An antibody Fv and the alpha subunit C-terminal domain of a bacterial RNA polymerase

Target, an RNA polymerase alpha subunit C-terminal domain-containing protein from Sphingobacteriaceae: MPYAEIILNTPITGLEFSEEFKRKAMQLGFHSLTGLLEHQPSELLKFPGFGYRMLTEYISFMEKEKLGKYIMP
Starting antibody Fv, heavy chain (HC) and light chain (LC), each numbered sequentially: VH: QVQLVESGGGVVQPGRSLRLSCAASGFTFSDYNMHWVRQAPGKGLEWVAVIWDDGSKKYYTDSVKGRFTISRDNSKNTLYLQMNTLRAEDTAVYYCARLDLLLLIDPTYYKHVWGKGTTVTVSS VL: DIQMTQSPSSLSASVGDRVTITCRASQSIDGLLNWYQQKPGKAPKLLIYAAKKLYSGVPSRFSGSGSGTDFTLTISSLQPEDFATYYCQQFDDTSSTFGGGTKVEIK

Here is the predicted structure of the unmutated complex.
Amino acid sequence: MPYAEIILNTPITGLEFSEEFKRKAMQLGFHSLTGLLEHQPSELLKFPGFGYRMLTEYISFMEKEKLGKYIMP
Amino acid sequence: QVQLVESGGGVVQPGRSLRLSCAASGFTFSDYNMHWVRQAPGKGLEWVAVIWDDGSKKYYTDSVKGRFTISRDNSKNTLYLQMNTLRAEDTAVYYCARLDLLLLIDPTYYKHVWGKGTTVTVSS
Amino acid sequence: DIQMTQSPSSLSASVGDRVTITCRASQSIDGLLNWYQQKPGKAPKLLIYAAKKLYSGVPSRFSGSGSGTDFTLTISSLQPEDFATYYCQQFDDTSSTFGGGTKVEIK
């Protein structure tokens, strides 16, 4: 530990996301999970290109890594 | 208590317009994306439209694009569906629904809520 | 729009039977699939969300499985109160689609 710190500091391009997710995250300026965590999920859905498919992959990844508690409700 | 109540249904001729309203109470309406779902007599459910909590995004099923407009007034806790150029195929019970996918984050706060529906009949 | 092909359209089964209902998406979806139960004259009730997660208050005999294009709702031991029509629903970025429904009748 801190396992969470390792994952949160790993670039999104180095994490187990789809290539489409990585590409769209980079287009929006999200380089790490900490950038995504600064926003409520409802705010994320308002970014261009960040739709339900992006949100679902993000949430699923965070739950898989046991980091779901860090997502603002 | 959390509640959605639809109104504005009725019998109209093809080509005419109707405006449906959905009054929300018992929850913070401006926190939720809202949907219209319809069901023709004896038929299955059909998703019609969604509007984001702040109105910033709106999406429609193909069969209603250009004819229907979803809108909301968060100061009045009300969702609307403006239905123009009505066709016989639009005949259905119309449900106002809170189907926010943020259920994934907090299943208690983002619980699904359905209205009881309002009936639209389009006939000559 | 993504099309959802739900099968069978109807089935008859006895109390205690295992029932399976399937939905197939016309293209891969990311598990944004819900299952609903609807009884005559009532609004639908959510059973399963995110393909596999049991909604609060839903009996554990209901379960969901699948990913990609093929999804299944299972009722492990059919009860008299499960007589209803069942729908899947997917969410895409710009649309949502219900399956055509499966009417479950108790023999």
């Amino acid at each position: 530990m801190p396992y969470a710190e390792i994952i949160l500091n790993t670039p999104i391009t180095g994490l187990e996301f789809s290539e489409e997710f990585k590409r769209k995250a980079m287009q929006l300026g999200f380089h790490s999970l900490t950038g995504l965590l600064e926003h409520q999920p409802s705010e994320l859905l308002k970014f261009p290109g960040f739709g339900y498919r992006m949100l679902t992959e993000y949430i699923s990844f965070m739950e898989k890594e046991k980091l779901g508690k860090y997502i603002m409700p | 208590q959390v509640q959605l109540v639809e109104s504005g249904g009725g019998v109209v001729q093809p080509g005419r317009s109707l405006r449906l309203s959905c009054a929300a109470s018992g929850f913070t309406f401006s926190d939720y994306n809202m949907h219209w779902v319809r069901q023709a007599p004896g038929k299955g459910l059909e998703w019609v439209a969604v509007i984001w909590d702040d109105g910033s995004k709106k999406y429609y099923t193909d069969s209603v694009k250009g004819r229907f407009t979803i809108s909301r007034d968060n100061s009045k806790n009300t969702l609307y569906l403006q239905m123009n150029t009505l066709r016989a195929e639009d005949t259905a019970v119309y449900y106002c629904a809170r189907l926010d996918l943020l259920l994934l984050i907090d299943p208690t706060y983002y619980k699904h809520v359905w209205g009881k529906g309002t009936t639209v009949t389009v006939s000559s | 729009d993504i099309q959802m092909t739900q099968s069978p359209s109807s089935l008859s089964a006895s109390v205690g039977d295992r029932v399976t209902i399937t939905c197939r998406a016309s293209q891969s979806i990311d598990g944004l699939l819900n299952w609903y139960q609807q009884k005559p004259g009532k609004a639908p009730k959510l059973l399963i969300y995110a393909a596999k997660k049991l909604y609060s208050g839903v009996p554990s005999r209901f379960s969901g499985s699948g990913s990609g294009t093929d999804f299944t709702l299972t009722i492990s031991s059919l009860q008299p109160e499960d007589f209803a029509t069942y729908y899947c629903q997917q969410f895409d970025d710009t649309s949502s689609t219900f399956g055509g429904g499966t009417k479950v009748e108790i023999k």

Every structure and every binding effect described here is computed; none has been measured.

Mutant 1. The mutations are HC N33Y/LC K53G. HC Asn33, in CDR-H1, only grazes target Tyr52, while LC Lys53, in CDR-L2, forms a salt bridge with target Glu63. As a result of HC N33Y/LC K53G, predicted affinity toward the target is lost, and heavily. The starting design remains the incumbent. The model finds no reliable placement for the mutant, so no new contacts can be read. Glycine has no side chain with which to answer the charge of Glu63, which probably contributes, though the bulkier Tyr33 arrives at the same time.

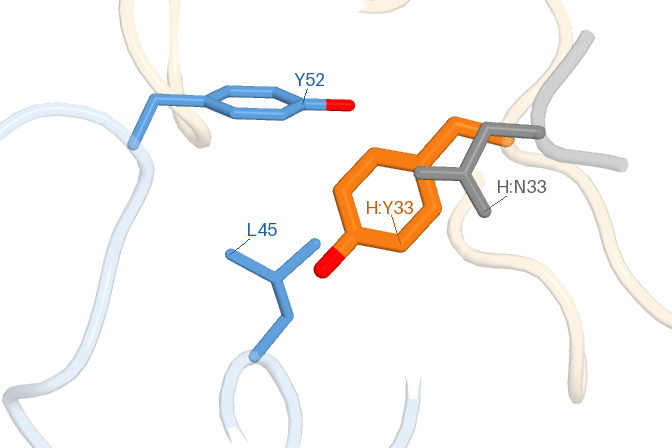
HC N33Y beside target Leu45 and Tyr52, with the old side chain in gray, the new one in orange and the target's residues in blue. In every panel, a dashed line is a polar contact in that particular model; only those that persist from model to model count as bonds in the text.

Mutant 2. The mutations are HC I105D/LC D30P. HC Ile105, in CDR-H3, packs against target Pro41, Ile59 and Ile71; LC Asp30, in CDR-L1, forms a salt bridge with target Arg53. It seems from the predictions that HC I105D/LC D30P, when placed in the incumbent, is favorable to binding. Both mutations are carried forward. Asp105 now lies against target Glu63, a like charge, and its backbone hydrogen-bonds to that residue. Pro30 packs on target Arg53 and Thr56. Nearby, HC Leu103 gains contact with target Thr56 and Ile59, and HC Leu104 with Glu63, while HC Leu102 leaves Pro41 and Ser42 and LC Leu32 leaves Tyr52. The contacts do not plainly explain the gain, since a salt bridge and a hydrophobic patch are given up for it.

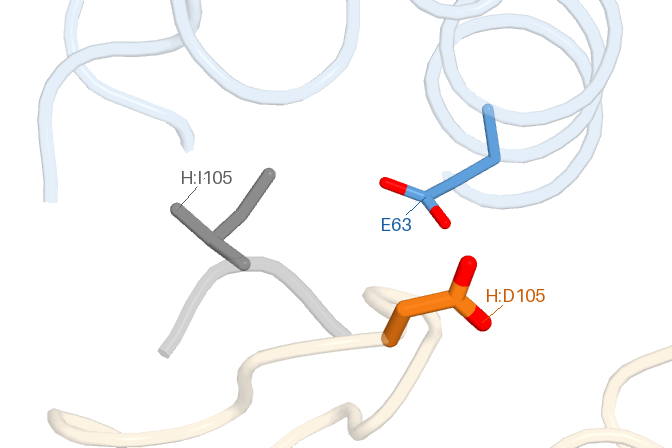
HC I105D near target Glu63, with the old binder laid onto the new pose.

Mutant 3. The mutations are HC W52Y/LC I29T. HC Trp52, in CDR-H2, packs on target Leu45, Lys46 and Tyr52, and its side chain hydrogen-bonds to the backbone of Leu45. LC Ile29, in CDR-L1, just brushes target Arg53. Annotation for HC W52Y/LC I29T: predicted to be affinity-enhancing. Both mutations enter the incumbent. HC Tyr52 keeps only the packing on target Leu45, and LC Thr29 stays as lightly placed near Arg53 as Ile29 was. The mutant thus improves with fewer contacts at position 52, and the contacts offer no clear reason.

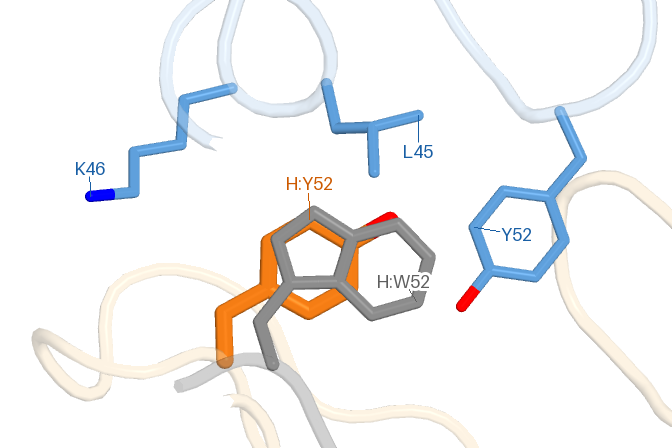
HC W52Y beside target Leu45, Lys46 and Tyr52.

Mutant 4. The mutations are HC D53S/LC D93E. HC Asp53, in CDR-H2, forms a salt bridge with target Lys46. LC Asp93, in CDR-L3, packs on target Gly51 and Arg53 and hydrogen-bonds through its side chain to the backbone of Tyr52 and Arg53. Now, when it comes to HC D53S/LC D93E, predicted binding to the target gets much worse. The incumbent stands. Ser53 has no steady contact with the target, and Glu93 keeps Gly51 and Tyr52 but loses Arg53. HC Tyr52 and HC Lys57 also let go of target Leu45, and HC Asp54 stops packing on Lys46. New contacts from LC Thr29 and Pro30 do not make up for this. Serine is uncharged and cannot pair with Lys46, a likely part of the cost.

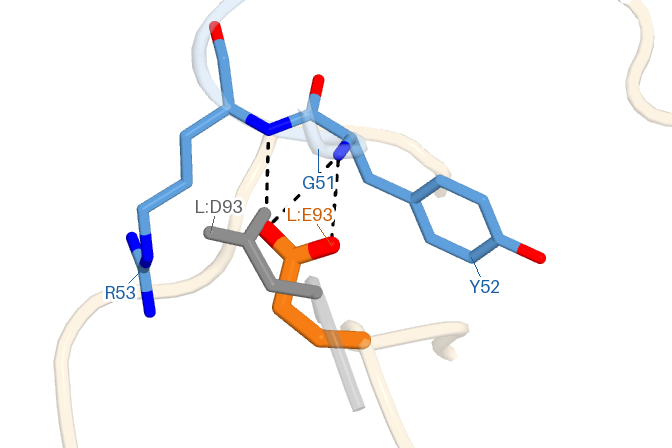
LC D93E beside target Gly51, Tyr52 and Arg53.

Mutant 5. The mutations are HC L103P/LC D93E. HC Leu103, in CDR-H3, packs on target Leu55, Thr56 and Ile59; LC Asp93 makes the contacts with Gly51, Tyr52 and Arg53 described above. As a result of HC L103P/LC D93E, a large loss of affinity toward the target is predicted. The incumbent is unchanged. Pro103 still reaches Thr56 and Ile59 but not Leu55. Glu93 keeps Gly51 and both backbone hydrogen bonds, but no longer packs on Arg53. HC Leu102 and LC Pro30 pick up some packing. Elsewhere two salt bridges vanish, LC Lys53 with target Glu63 and LC Asp92 with target Arg53, and this loss of charge pairing may account for much of the drop.

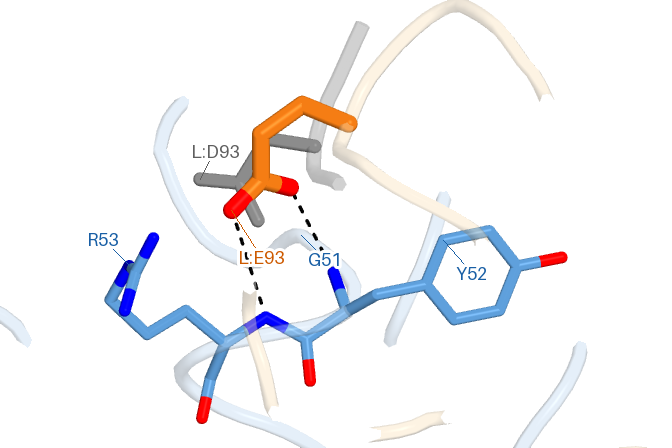
LC D93E, here made together with HC L103P, beside target Gly51, Tyr52 and Arg53.

Mutant 6. The mutations are HC L101T/LC P30Y. HC Leu101, in CDR-H3, packs on target Tyr52, and LC Pro30 packs on target Arg53 and Thr56. It seems that HC L101T/LC P30Y, when placed in the incumbent, is strongly unfavorable to binding, as modelled. Neither mutation is kept. Thr101 makes only slight contact with target Tyr52 and Leu55, whereas Tyr30 still packs on Arg53 and Thr56. Threonine is smaller and more polar than leucine, so weaker packing on Tyr52 is a plausible cause, but the larger Tyr30 cannot be cleared of blame.

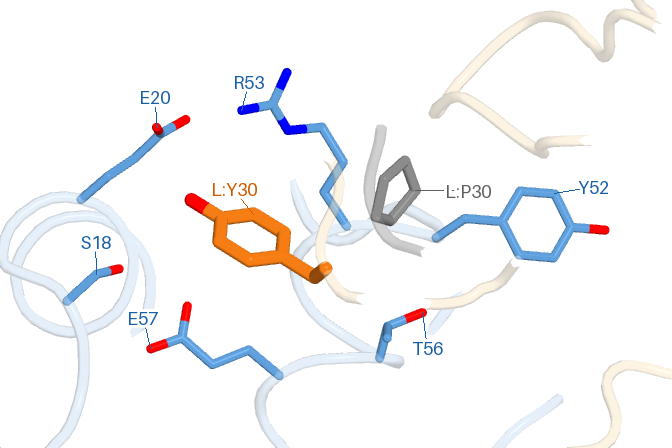
LC P30Y among target Ser18, Glu20, Tyr52, Arg53, Thr56 and Glu57.

Mutant 7. The mutations are HC Y52R/HC Y109F. HC Tyr52 packs on target Leu45; HC Tyr109, in CDR-H3, packs on target Pro73. Annotation for HC Y52R/HC Y109F: strongly affinity-reducing, by prediction. The incumbent keeps both tyrosines. Arg52 hardly meets Leu45, and HC Lys57 loses both its hydrogen bond to the Leu45 backbone and its packing on Lys46. Phe109 still packs on Pro73. The visible losses gather around position 52, but they do not settle which mutation does the harm.

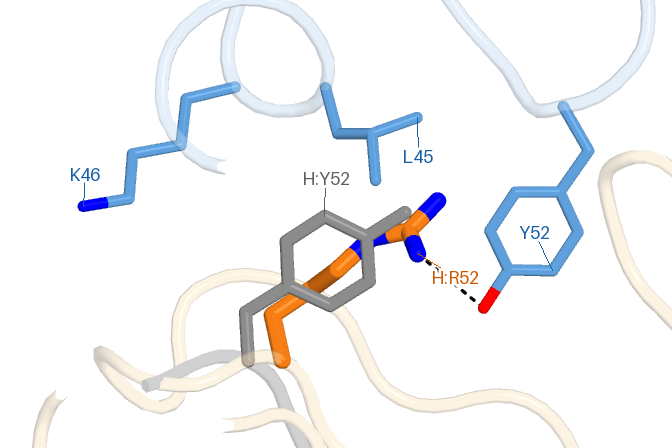
HC Y52R beside target Leu45, Lys46 and Tyr52.

Mutant 8. The mutations are LC L32V/LC D93Y. LC Leu32, in CDR-L1, packs on target Tyr52 and Thr56, and LC Asp93 holds its place against Gly51, Tyr52 and Arg53. Now, when it comes to LC L32V/LC D93Y, binding to the target is expected to get much worse. The incumbent is retained. The predicted complex has no dependable arrangement, so the fate of each contact is unknown. Tyrosine is larger than aspartate and carries no negative charge, which probably suits the site beside Arg53 poorly; the shorter Val32 may also matter.

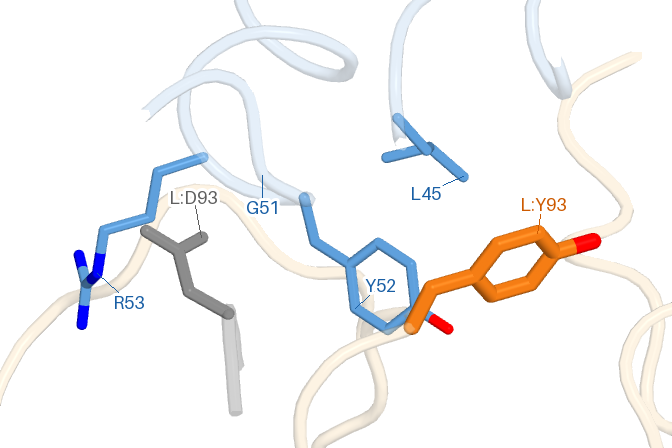
LC D93Y near target Leu45, Gly51, Tyr52 and Arg53, with the mutant laid onto the earlier design's pose.

Mutant 9. The mutations are HC Y52K/LC L32I. HC Tyr52 packs on target Leu45, and LC Leu32 on target Tyr52 and Thr56. As a result of HC Y52K/LC L32I, affinity toward the target is predicted to be gained. Both mutations join the incumbent. Lys52 has no lasting contact with the target, while Ile32 packs on the same two residues as before. HC Asp54 gives up its packing and salt bridge with Lys46, and HC Lys57 its hydrogen bond to Leu45. In return, HC Leu104 reaches target Pro73, LC Thr29 makes a backbone hydrogen bond to Arg53, and LC Pro30 packs on Tyr52. These new contacts may outweigh the old, though a tally cannot prove it.

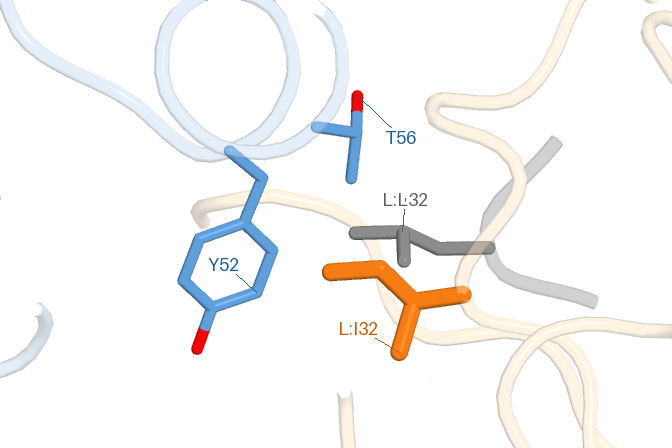
LC L32I beside target Tyr52 and Thr56.

Mutant 10. The mutations are HC L101P/LC I32L. HC Leu101 packs on target Tyr52, and LC Ile32 on Tyr52 and Thr56. It seems that HC L101P/LC I32L, when placed in the incumbent, is predicted to be highly unfavorable to binding. The incumbent keeps Leu101 and Ile32. Both new residues touch just what the old ones touched. Around them, LC Asp93 swaps packing on Tyr52 for contacts with Arg53, HC Tyr110 leaves Pro73, and LC Thr29 loses its backbone hydrogen bond to Arg53. These modest shifts do not explain so large a drop.

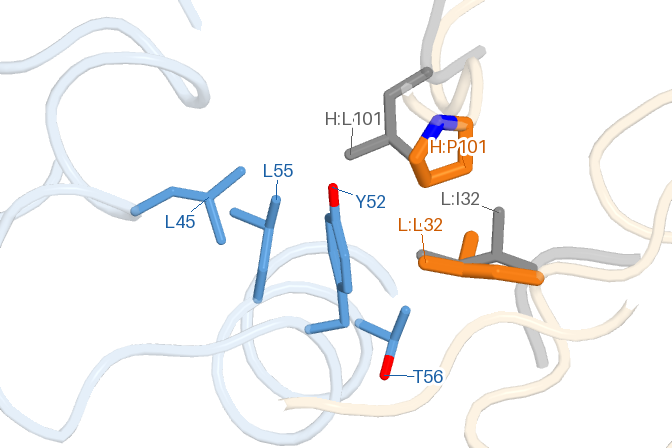
LC I32L and HC L101P beside target Leu45, Tyr52, Leu55 and Thr56.

Mutant 11. The mutations are HC L101P/HC D105L. HC Leu101 packs on target Tyr52, and HC Asp105 sits close to the like charge of target Glu63. Annotation for HC L101P/HC D105L: affinity-reducing, according to the model. The incumbent holds. The binder shifts on the target. Pro101 still packs on Tyr52, and Leu105 covers Pro41, Ile59 and Ile71. HC Leu102 gains Ser42 and Leu45, but HC Leu103 loses Leu55 and Ile59, and HC Leu104 loses Ile71. The hydrophobic contact won by Leu105 is probably offset by what its neighbors surrender.

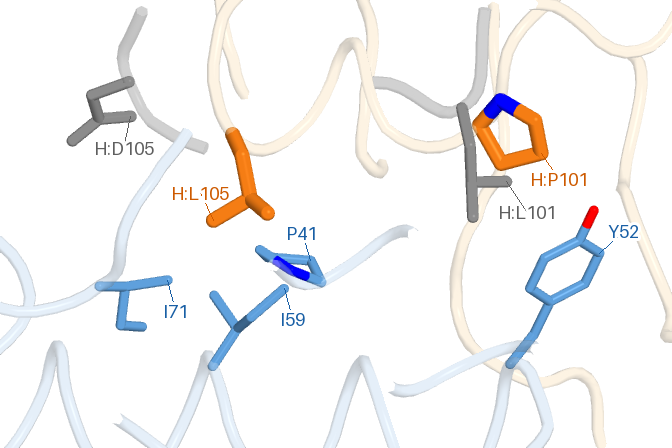
HC D105L and HC L101P near target Pro41, Tyr52, Ile59 and Ile71, with the old binder laid onto the new pose.

Mutant 12. The mutations are HC K52Y/HC D105L. HC Lys52 has no steady target contact, and HC Asp105 lies near Glu63. Now, when it comes to HC K52Y/HC D105L, predicted binding to the target gets worse. Lys52 and Asp105 stay in the incumbent. The pose shifts again. Tyr52 packs on target Leu45, HC Asp54 regains its packing and salt bridge with Lys46, HC Lys57 regains its hydrogen bond to Leu45, and Leu105 packs on Pro41, Ile59 and Ile71. Against this, HC Leu103 leaves Leu55 and Ile59, and HC Leu104 leaves Ile71. Displaced leucine packing is again a reasonable suspect, shared between two mutations.

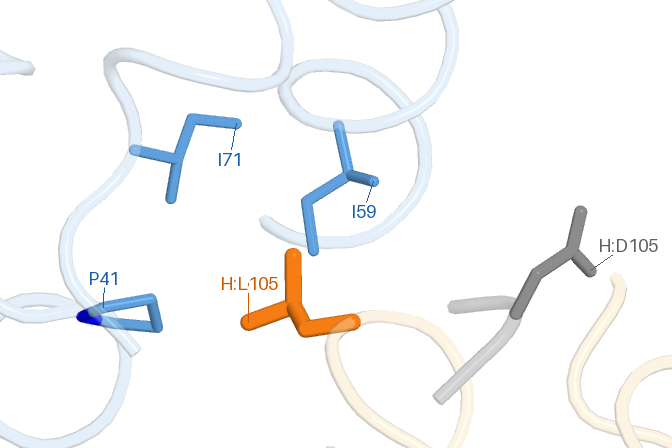
HC D105L near target Pro41, Ile59 and Ile71, with the old binder laid onto the new pose.

Mutant 13. The mutations are HC K52Y/HC L101P. HC Lys52 is free of steady contact, and HC Leu101 packs on target Tyr52. As a result of HC K52Y/HC L101P, affinity toward the target is lost, the model predicts. The incumbent does not change. Tyr52 packs on Leu45, and HC Asp54 and Lys57 recover their contacts with Lys46 and Leu45. Pro101 remains on target Tyr52. However, HC Tyr109 and Tyr110 both come away from Pro73, and LC Thr29 loses its backbone hydrogen bond to Arg53. The lost aromatic packing on Pro73 may explain part of the decline.

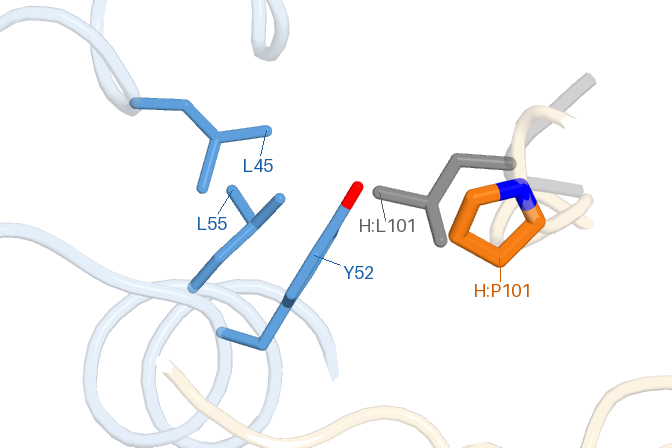
HC L101P beside target Leu45, Tyr52 and Leu55.

Mutant 14. The mutations are HC H112L/LC K53F. HC His112, in CDR-H3, has no steady contact with the target; LC Lys53 forms the salt bridge with Glu63. It seems that HC H112L/LC K53F, when placed in the incumbent, is very unfavorable to binding, on the computed evidence. Lys53 and His112 are retained. The model cannot settle the mutant on the target, so its contacts are unreadable. Phenylalanine is uncharged and cannot pair with Glu63, a likely cause, although the part played by Leu112 is unknown.

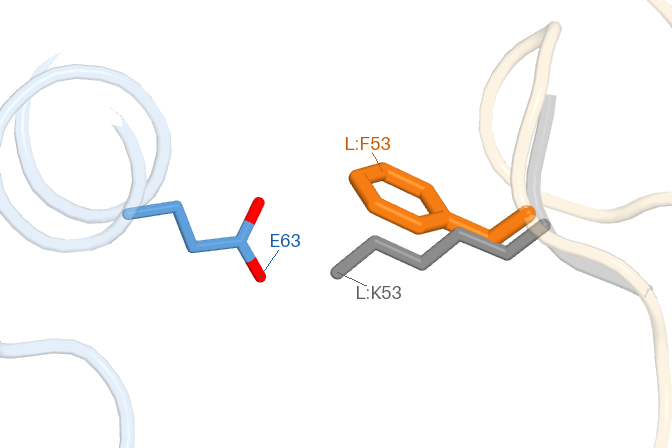
LC K53F near target Glu63, with the mutant laid onto the earlier design's pose.

Mutant 15. The mutations are HC D106N/LC P30R. HC Asp106, in CDR-H3, makes no steady target contact. LC Pro30 packs on target Tyr52 and Arg53, and its backbone hydrogen-bonds to Thr56. Annotation for HC D106N/LC P30R: predicted affinity-reducing, by a wide margin. The incumbent is kept. Again the computed pose is too uncertain to interpret. Arg30 would bring a positive charge toward target Arg53, and repulsion between the two is a plausible reason.

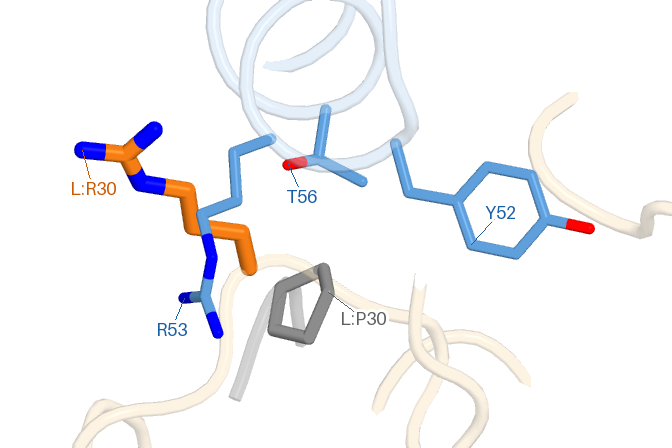
LC P30R near target Tyr52, Arg53 and Thr56, with the mutant laid onto the earlier design's pose.

Mutant 16. The mutations are HC L101I/LC P30L. HC Leu101 packs on target Tyr52; LC Pro30 makes the contacts with Tyr52, Arg53 and Thr56 just described. Now, when it comes to HC L101I/LC P30L, binding to the target gets far worse in the prediction. Neither mutation is adopted. Ile101 still packs on Tyr52, and Leu30 on Tyr52 and Arg53, but the backbone hydrogen bond to Thr56 is gone. So are those from LC Ser28 and Thr29 to Arg53, along with the packing of LC Phe91 on Tyr52. HC Leu103 gains only Thr56. The loss of three hydrogen bonds probably weighs heavily.

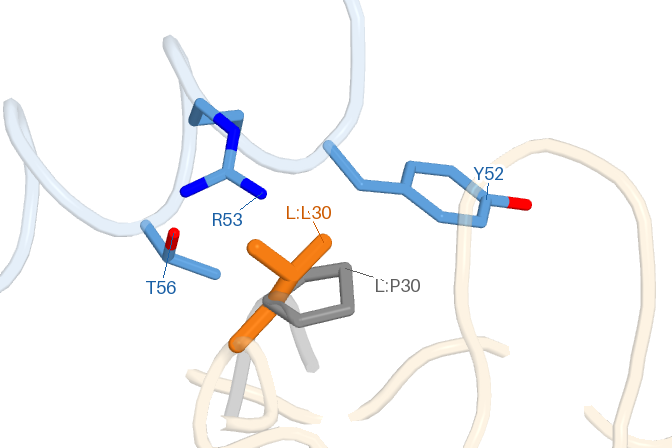
LC P30L beside target Tyr52, Arg53 and Thr56.

Mutant 17. The mutations are HC Y110F/LC D92G. HC Tyr110, in CDR-H3, packs on target Pro73, and LC Asp92, in CDR-L3, lightly touches target Tyr52 and Arg53. As a result of HC Y110F/LC D92G, affinity toward the target is severely lost, by prediction. The incumbent keeps Tyr110 and Asp92. No trustworthy pose emerges. Glycine removes a negative charge near Arg53, which may hurt; phenylalanine is still aromatic but lacks the hydroxyl, and its share is unclear.

Mutant 18. The mutations are HC D53Q/LC F91L. HC Asp53 now only skims target Lys46, and LC Phe91, in CDR-L3, packs on target Tyr52. It seems that HC D53Q/LC F91L, when placed in the incumbent, is markedly unfavorable to binding, as far as the model can tell. The incumbent remains. The mutant has no well-defined predicted pose. Leucine lacks the aromatic ring that phenylalanine offers to Tyr52, and glutamine lacks the charge of aspartate near Lys46; either could contribute.

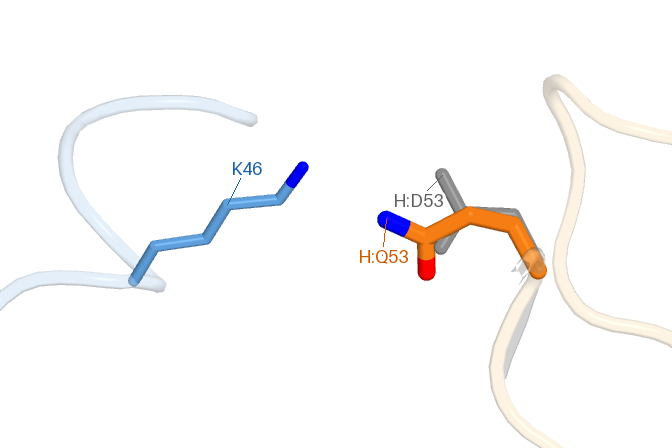
HC D53Q near target Lys46, with the mutant laid onto the earlier design's pose.

The overall best is Mutant 9, which carries HC W52K/HC I105D and LC I29T/LC D30P/LC L32I relative to the start. It is predicted to bind far better than the starting design, in a pose the model holds with confidence.

Final design, HC and LC: VH: QVQLVESGGGVVQPGRSLRLSCAASGFTFSDYNMHWVRQAPGKGLEWVAVIKDDGSKKYYTDSVKGRFTISRDNSKNTLYLQMNTLRAEDTAVYYCARLDLLLLDDPTYYKHVWGKGTTVTVSS VL: DIQMTQSPSSLSASVGDRVTITCRASQSTPGILNWYQQKPGKAPKLLIYAAKKLYSGVPSRFSGSGSGTDFTLTISSLQPEDFATYYCQQFDDTSSTFGGGTKVEIK

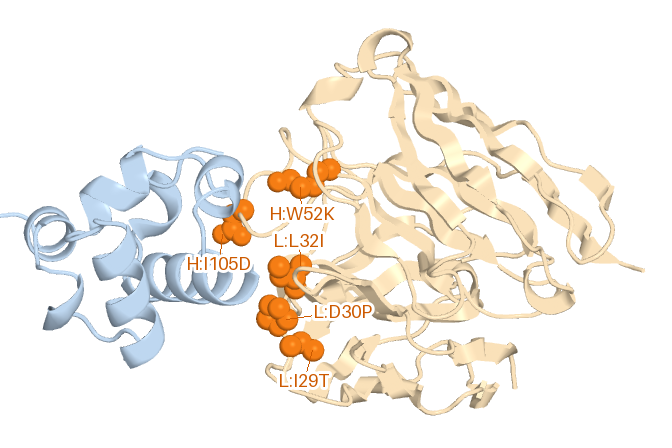
The whole final complex, with the target in pale blue, the binder in pale orange and the side chains that differ from the start as orange spheres.

What this target wants from a binder, as far as the predictions go, is a hydrophobic and aromatic surface framed by a few well-placed charges. The heavy chain supplies leucines at 101, 103 and 104, which pack on target Tyr52, Leu55, Ile59, Ile71 and Pro73, and tyrosines at 109 and 110, which pack on Pro73. Threonine, proline and isoleucine at HC 101 all appear in weaker mutants, though never alone.

The light chain grips target Tyr52, Arg53 and Thr56. The predictions favor proline at LC 30, where tyrosine, arginine and leucine all accompany large losses, and a branched aliphatic residue at LC 32, with isoleucine in the best design. They also favor keeping Phe91 on Tyr52, a compact negative Asp93 beside Gly51 and Tyr52, and a positive Lys53 to pair with Glu63. Glutamate or tyrosine at 93, and glycine or phenylalanine at 53, are best avoided.

Two positions resist simple rules. At HC 52, tryptophan gives way to tyrosine and then lysine as the predictions improve, yet arginine appears in a much weaker mutant, so positive charge alone is no guide. At HC 105, aspartate is favored over isoleucine or leucine despite its closeness to Glu63, so filling the hydrophobic patch there is not a reliable gain. Because every mutant combines two mutations, these preferences belong to combinations first and to single residues only tentatively.